# Refining a minibinder against an HxlR family transcriptional regulator

The target is an HxlR family transcriptional regulator from Parvularculaceae.

Target sequence: MATNPPKQSRIPVTECNLAKAFDQIGDRWSLLILRSAFYGLRRFGDIQQELGIPRTVLSNRLKKFVEHDIMVTRNYREPGQRPRPEYFLTQKGADLAVSLIALNQWGDKWLGKGQAPLEFLDRETNKPVVASLAADPATAIPMSQIKRRINI

Starting binder sequence: MEEISKEIKDLITAVANIYALNSEDKSPEEFFNSLAKAYLKAKKESGGKLTSLEIFFEAYDLFEEELKKQ

Predicted complex (target, then binder):
């Protein structure tokens, strides 16, 4: 027994919080629906029209978001129309904003051409911000200080 | 001034931050204050007959109406 094997440095998938997040949001349609919600779309029909998503897929994903407390829902009625569902992000859902911004930043770098279509700016300085790891949490810019600029 | 539960403050904050993200000129604080004011008004008018979430949705409708006037 001259040497011991290296200590295990990986956690099992069943203990991985990233894997657990994927179980709740880790498919293309789920991420696009969250993107629509961050643009302020709340109504089923508006999300469906923007994404071209099949109705049953959208229904199933929104139900899952409500079951996981990512969204809350109510019925809303225009005069003379039957009730329609609306969906609002909870704080749990809203906390995904920085993750989507980081993914968008990756997309800008590797998949984009020329000027980024969507920029995130510091609300006070109007300077671009980036999603990054910070050694000192006190230097992080909270999402409440972020605004967006559309370049197209 | 009445207290707003943490659960409802979190919903108001989430809505306010989304509106601010999509606004050229209004801050999250402006949206938060407007929706919180609407919540307190809806709560008072409910007379204790509605849940906090129901009051929040009433407040959201009032908040949206105020935005349209601007």
């Amino acid at each position: 027994m001259a040497t011991n094997p290296p200590k295990q440095s990986r956690i099992p998938v069943t203990e991985c919080n990233l894997a657990k997040a994927f179980d709740q949001i880790g498919d293309r349609w789920s991420l696009l629906i969250l993107r629509s919600a961050f643009y302020g779309l709340r109504r089923f029909g508006d999300i469906q029209q923007e994404l071209g998503i099949p109705r049953t897929v959208l229904s199933n994903r929104l139900k899952k978001f409500v079951e996981h407390d990512i969204m809350v829902t109510r019925n809303y009625r225009e005069p003379g129309q039957r009730p329609r569902p609306e969906y609002f992000l909870t704080q749990k859902g809203a906390d995904l904003a920085v993750s989507l911004i980081a993914l968008n930043q990756w997309g800008d770098k590797w998949l984009g051409k020329g000027q980024a279509p969507l920029e995130f700016l510091d609300r006070e300085t109007n300077k671009p911000v980036v999603a990054s790891l910070a050694a000192d949490p006190a230097t992080a810019i909270p999402m409440s200080q972020i605004k967006r600029r559309i370049n197209i | 001034m009445e207290e707003i539960s943490k659960e409802i403050k979190d919903l108001i904050t989430a809505v306010a931050n989304i509106y601010a993200l999509n606004s050229e000129d209004k801050s999250p604080e402006e949206f938060f204050n407007s929706l919180a004011k609407a919540y307190l008004k809806a709560k008072k008018e409910s007379g204790g007959k509605l849940t906090s979430l129901e009051i929040f949705f009433e407040a959201y409708d009032l908040f949206e109406e105020e935005l349209k006037k601007q």

All structures and binding effects here are computed estimates that only experiments could confirm.

## Round 1: Ala42Val

As long as Ala42Val is the only substitution, the binder is predicted to track the starting design closely. Neither side chain at this helix 2 position makes steady contact with the target. The starting design remains the incumbent, the best design so far.

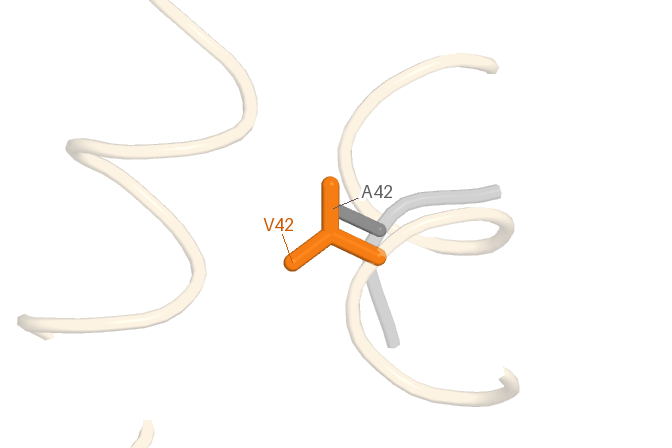
Ala42Val, with the old side chain gray and the new one orange; target residues, blue in close-ups, are too distant to appear here. Only one of the repeated predictions is pictured each time, with dashes for its possible hydrogen bonds; the text follows the consensus of the predictions, so the two can differ.

## Round 2: Ala20Ser

With Ala20Ser, the modelled interaction is essentially undisturbed. This helix 1 residue already hydrogen-bonds to target Arg123 through its backbone. Serine adds another bond to that arginine without evident benefit, so alanine stays.

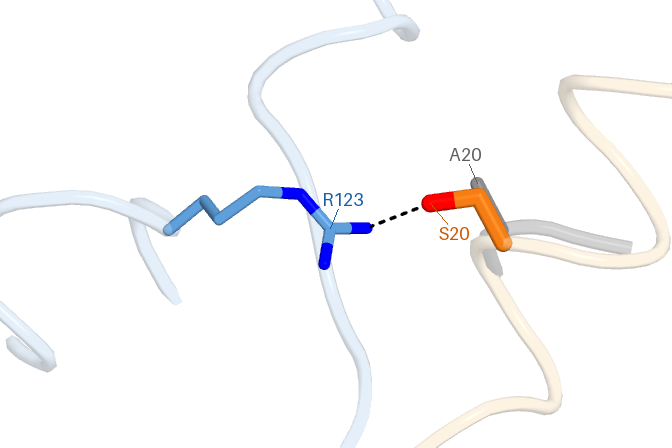
Ala20Ser beside target Arg123.

## Round 3: Leu11Ala

When Leu11Ala is introduced, the predicted complex is far weaker. Leucine on helix 1 rests against target Thr90, whereas the alanine variant cannot be placed on the target with confidence. A methyl group is probably too short to provide this support, and leucine is kept.

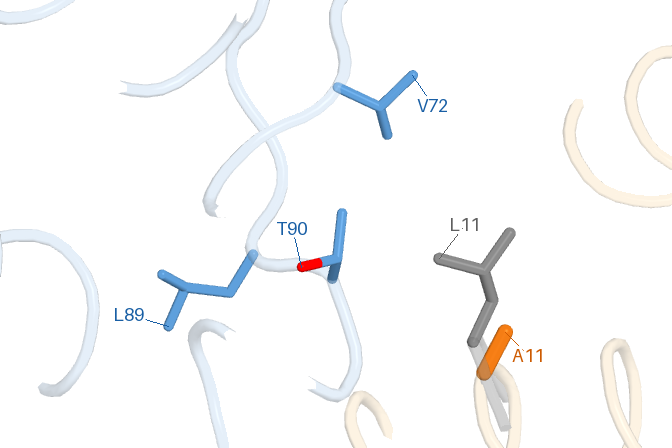
Leu11Ala near target Val72, Leu89 and Thr90.

## Round 4: Lys26Glu

Compared with the incumbent, the Lys26Glu variant is judged about equivalent in predicted binding. Either loop residue only grazes target Arg123, which may be why reversing the charge matters little. Binder Tyr19 loses its hydrogen bond to target Arg42 without apparent cost. The incumbent stands.

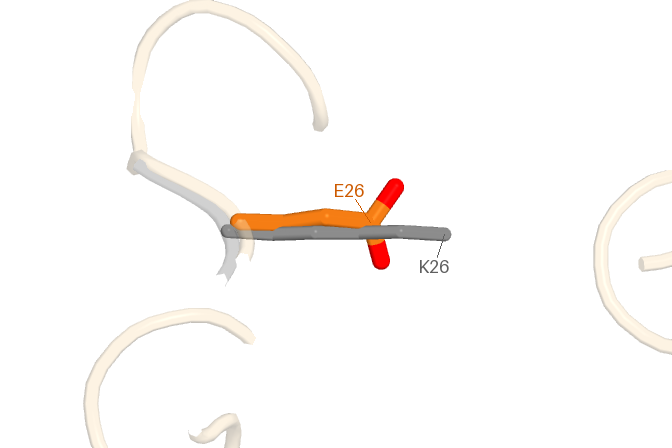
Lys26Glu, with no target residue near enough to draw.

## Round 5: Leu11Met+Ala20Val

With Leu11Met+Ala20Val included, the binder is expected to roughly match the incumbent. Methionine, long and nonpolar like leucine, leans on target Val72 instead of Thr90. Val20 keeps the backbone bond to target Arg123 and adds packing against Ser144. Binder Ile18, Tyr19 and Leu21 each lose a contact, perhaps offsetting this. Neither substitution is kept.

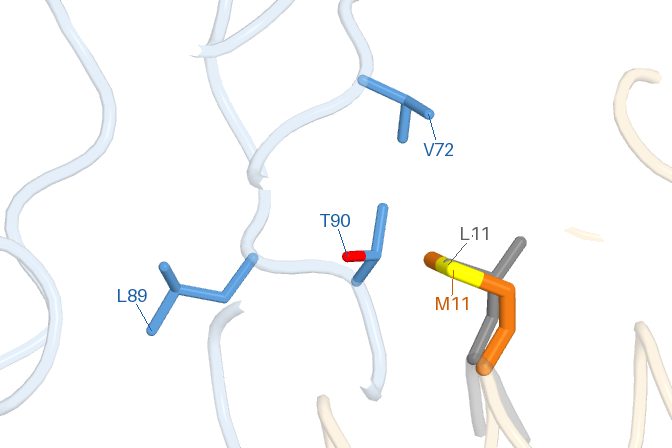
Leu11Met near target Val72, Leu89 and Thr90.

## Round 6: Leu11Val+Ala20Val

Due to Leu11Val+Ala20Val, the predicted interaction is severely undermined, and the pair is dropped. Val20 makes the same contacts as in round 5, but Val11 has no steady hold on the target. Binder Ser23 gains a backbone bond to target Arg123, while Leu21 leaves target Lys147.

Since both rounds share Val20, the difference points to position 11. Leucine and methionine apparently have the reach that alanine and valine lack.

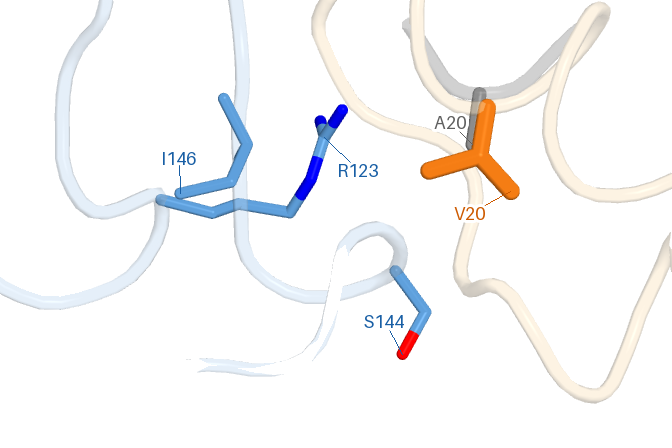
Ala20Val near target Arg123, Ser144 and Ile146.

## Round 7: Ala14Val

When Ala14Val is introduced, the modelled complex is tighter. Alanine on helix 1 only skims the target from Leu89 to Gln91 and at Ala94. Valine nestles against Leu89, Gln91 and Ala94, suggesting that its extra methyl groups fill spare room. Binder Asn17 also settles against target Ser144. This variant becomes the incumbent.

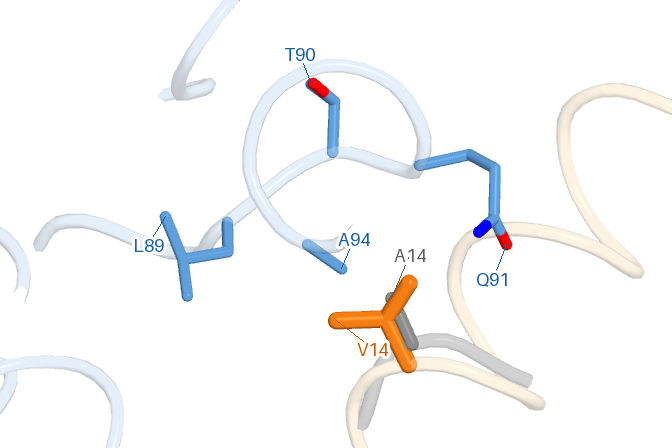
Ala14Val with target Leu89, Thr90, Gln91 and Ala94.

## Round 8: Phe57Met+Asp61Ser

The Phe57Met+Asp61Ser variant is judged far worse than the incumbent in predicted binding. On helix 3, phenylalanine spans target Val72, Thr73, Arg74 and Phe88, while methionine reaches only Arg74 and Phe88. Serine gives up the aspartate's salt bridge to target Arg74.

Either loss could be responsible, and new contacts elsewhere, including a salt bridge from binder Glu64 to target Arg43, do not compensate. Both substitutions are discarded.

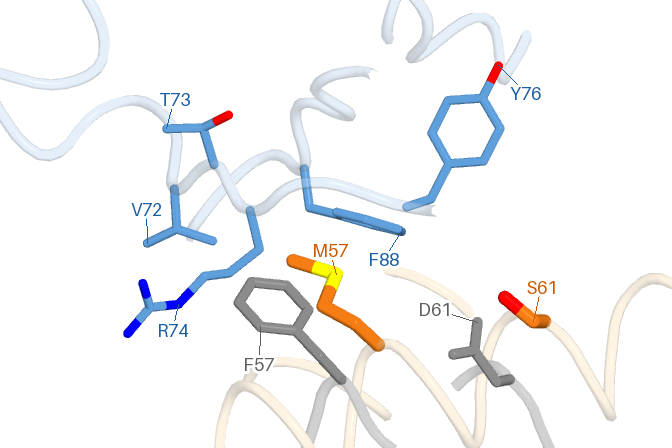
Phe57Met+Asp61Ser facing target Val72, Thr73, Arg74, Tyr76 and Phe88.

## Round 9: Phe56His

As long as it carries Phe56His, the binder is expected to underperform the incumbent. Phenylalanine on helix 3 brushes target Phe88, but the more polar histidine makes no steady contact. Binder Phe57 also loses target Val72 and Thr73, although Tyr60 gains Arg74. Phe56 may help seat its neighbor, and it stays.

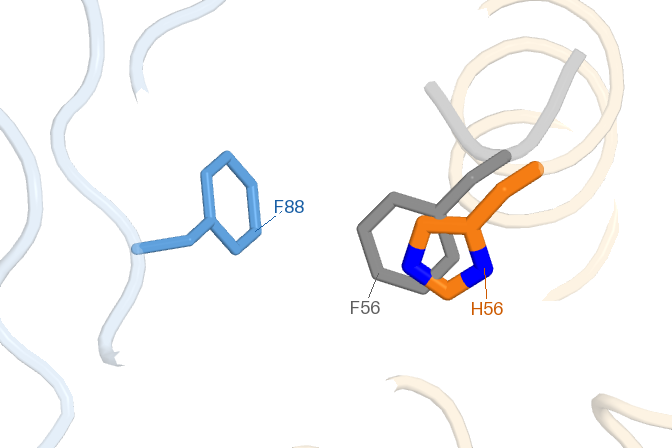
Phe56His beside target Phe88.

## Round 10: Asp61Pro

Asp61Pro sharply undermines the computed interaction and is discarded. The salt bridge to target Arg74 disappears, as in round 8, and proline finds no replacement partner. Proline also disrupts helical hydrogen bonding, so the penalty may reflect both lost charge and a strained helix 3.

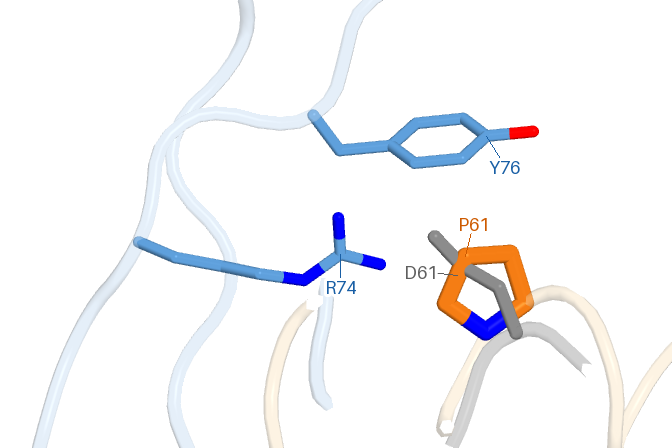
Asp61Pro near target Arg74 and Tyr76.

## Round 11: Tyr19Asp+Glu64Arg

When Tyr19Asp+Glu64Arg is introduced, the predicted complex is tighter. On helix 1, a tyrosine that now only grazes target Arg42 gives way to an aspartate that forms a salt bridge with it. On helix 3, Glu64 has no steady contact, while Arg64 brings a like charge near that same arginine. Binder Asn22 gains a hydrogen bond to the backbone of target Tyr39 and packs against Arg148.

The salt bridge is the more plausible benefit, but neither substitution is tested alone. Both enter the new incumbent.

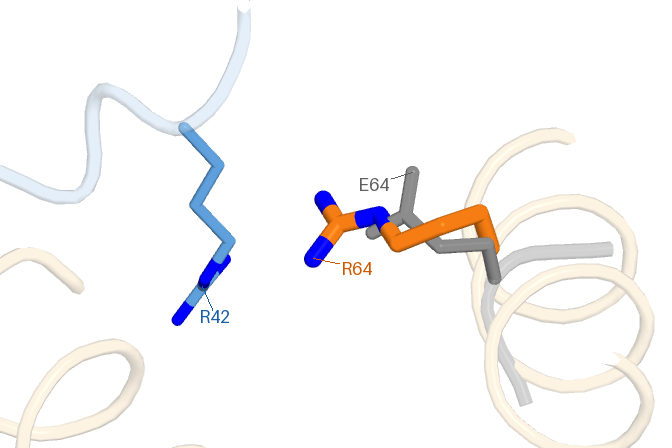
Glu64Arg near target Arg42.

## Round 12: Asp10Ser

Against the incumbent, the Asp10Ser variant is judged roughly equivalent in predicted binding. Aspartate on helix 1 lies against target Gln91, which the smaller serine hardly reaches. That contact seems to contribute little, and the incumbent is unchanged.

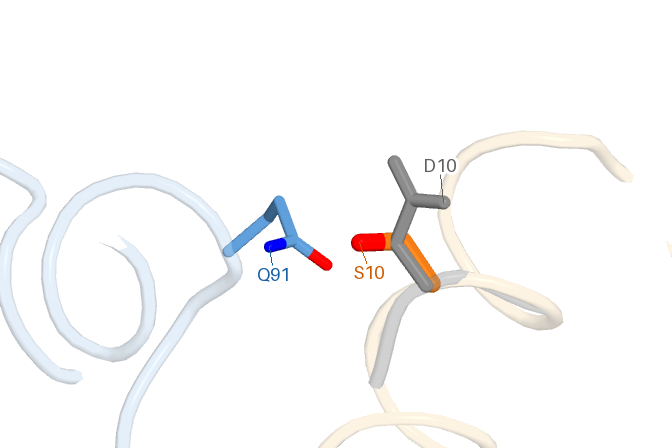
Asp10Ser beside target Gln91.

## Round 13: Ile18Gln+Asp61Phe

With Ile18Gln+Asp61Phe included, the binder is expected to fall far behind the incumbent. On helix 1, isoleucine's nonpolar contact with target Phe38 is exchanged for glutamine's hydrogen bonds to Arg42 and the Ala37 backbone, plus packing at Gly40. Phe61 forfeits the salt bridge to target Arg74, and binder Asn22 loses contacts with target Phe38, Tyr39 and Arg148.

The blame cannot be divided, though every variant lacking Asp61 has fared poorly. The pair is dropped.

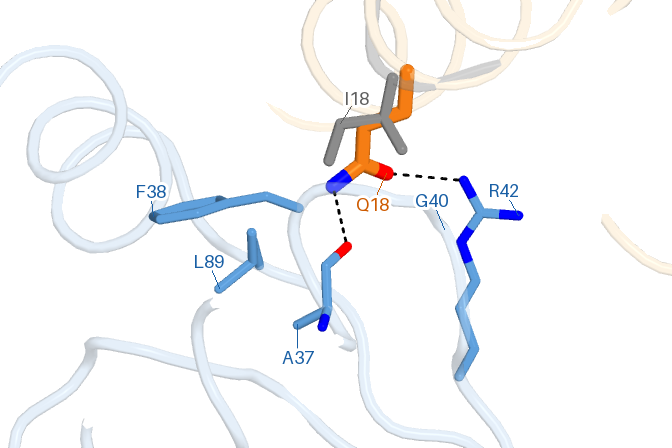
Ile18Gln among target Ala37, Phe38, Gly40, Arg42 and Leu89.

## Round 14: Val15Glu+Asn17Leu

Due to Val15Glu+Asn17Leu, both on helix 1, the modelled interaction is weakened. Val15 only skims target Arg42 and Phe88, whereas glutamate forms a salt bridge with the first and packs against the second. However, binder Asp19 loses its own bridge to Arg42, suggesting that the acids compete.

Position 17 moves from target Ser144 to Met143, and binder Leu21 and Asn22 lose contacts with target Lys147 and the Tyr39 backbone, respectively. The individual effects are unresolved, and neither substitution is kept.

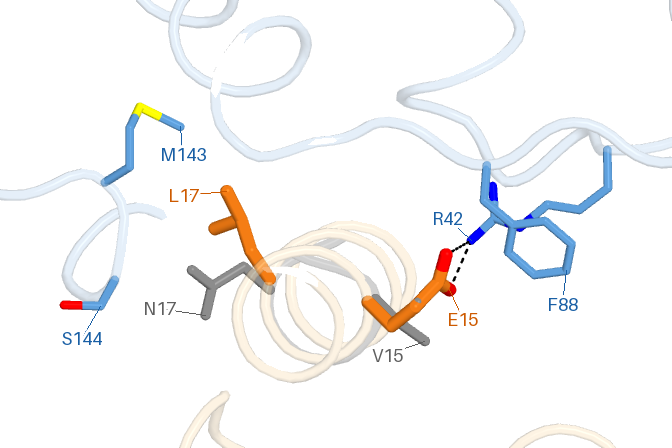
Val15Glu+Asn17Leu with target Arg42, Phe88, Met143 and Ser144.

## Round 15: Val14Tyr+Tyr60Gly

When Val14Tyr+Tyr60Gly is introduced, the predicted complex is much weaker. Glycine on helix 3 removes Tyr60's hydrogen bond to target Arg42 and its packing against Arg42 and Phe88. Tyr14 takes over those contacts, abandoning valine's site at target Leu89, Gln91 and Ala94. The binder shifts, and its Asp19 salt bridge breaks.

Tyrosine may be too bulky for position 14, and glycine may loosen the helix, but these effects are not separated. The incumbent stands.

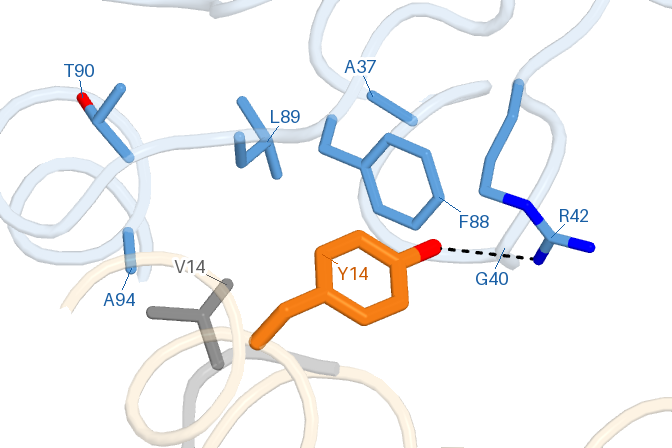
Val14Tyr with target residues including Arg42, Phe88, Leu89 and Ala94.

## Round 16: Leu53Met

The Leu53Met variant is judged about level with the incumbent in predicted binding and is not adopted. Leucine on helix 3 just brushes target Val72, and methionine makes no steady contact. Binder Phe57 loses target Val72 and Thr73, as in round 9, so that loss alone does not explain the earlier decline.

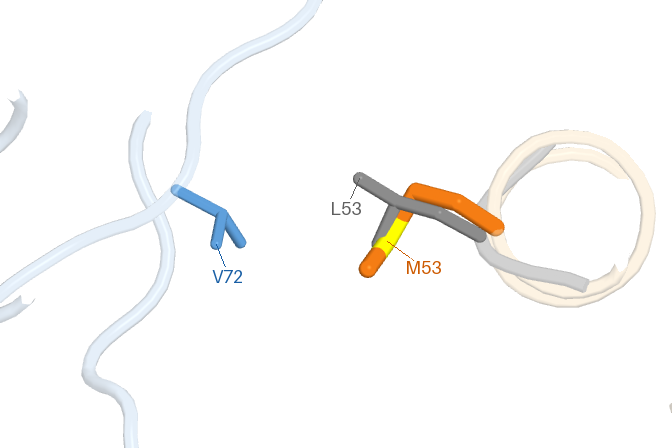
Leu53Met near target Val72.

## What this target wants from a binder

The best design carries Ala14Val+Tyr19Asp+Glu64Arg. It has a confidently modelled interface and is predicted to bind far better than the starting design.

Final binder sequence: MEEISKEIKDLITVVANIDALNSEDKSPEEFFNSLAKAYLKAKKESGGKLTSLEIFFEAYDLFREELKKQ

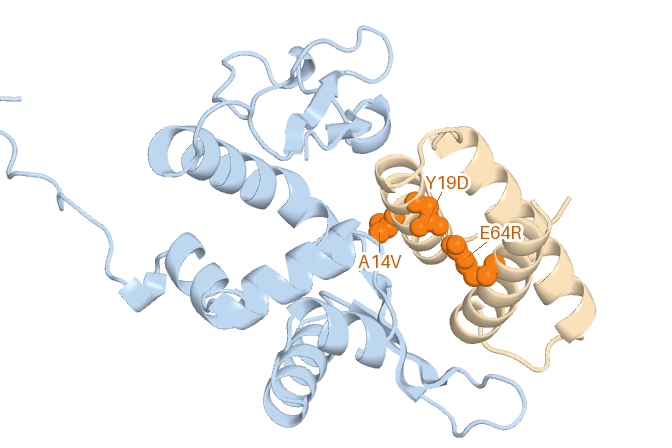
The final complex, with the target pale blue, the binder pale orange and the substituted side chains as orange spheres.

On binder helix 1, the predictions favor a long nonpolar side chain at 11 and a compact one, valine, at 14, facing the target stretch from Leu89 to Ala94. They also favor Asp19 opposite target Arg42, though it is tested only alongside Arg64. Binder Ile18, Leu21 and Asn22 extend the modelled interface across target Phe38, Tyr39 and Ile146 to Arg148, but their individual contributions are untested.

On helix 3, the favored designs keep aromatic residues at 56, 57 and 60 around target Phe88, with Asp61 paired to target Arg74. Of these aromatics, only Phe56 is tested alone. Binder positions 10, 20, 26, 42 and 53 tolerate the substitutions tried.

The predictions argue against shortening Leu11, putting histidine at 56 or removing the acid at 61. Less certainly, they discourage a bulky residue at 14 and an acid at 15 that competes with Asp19 for target Arg42.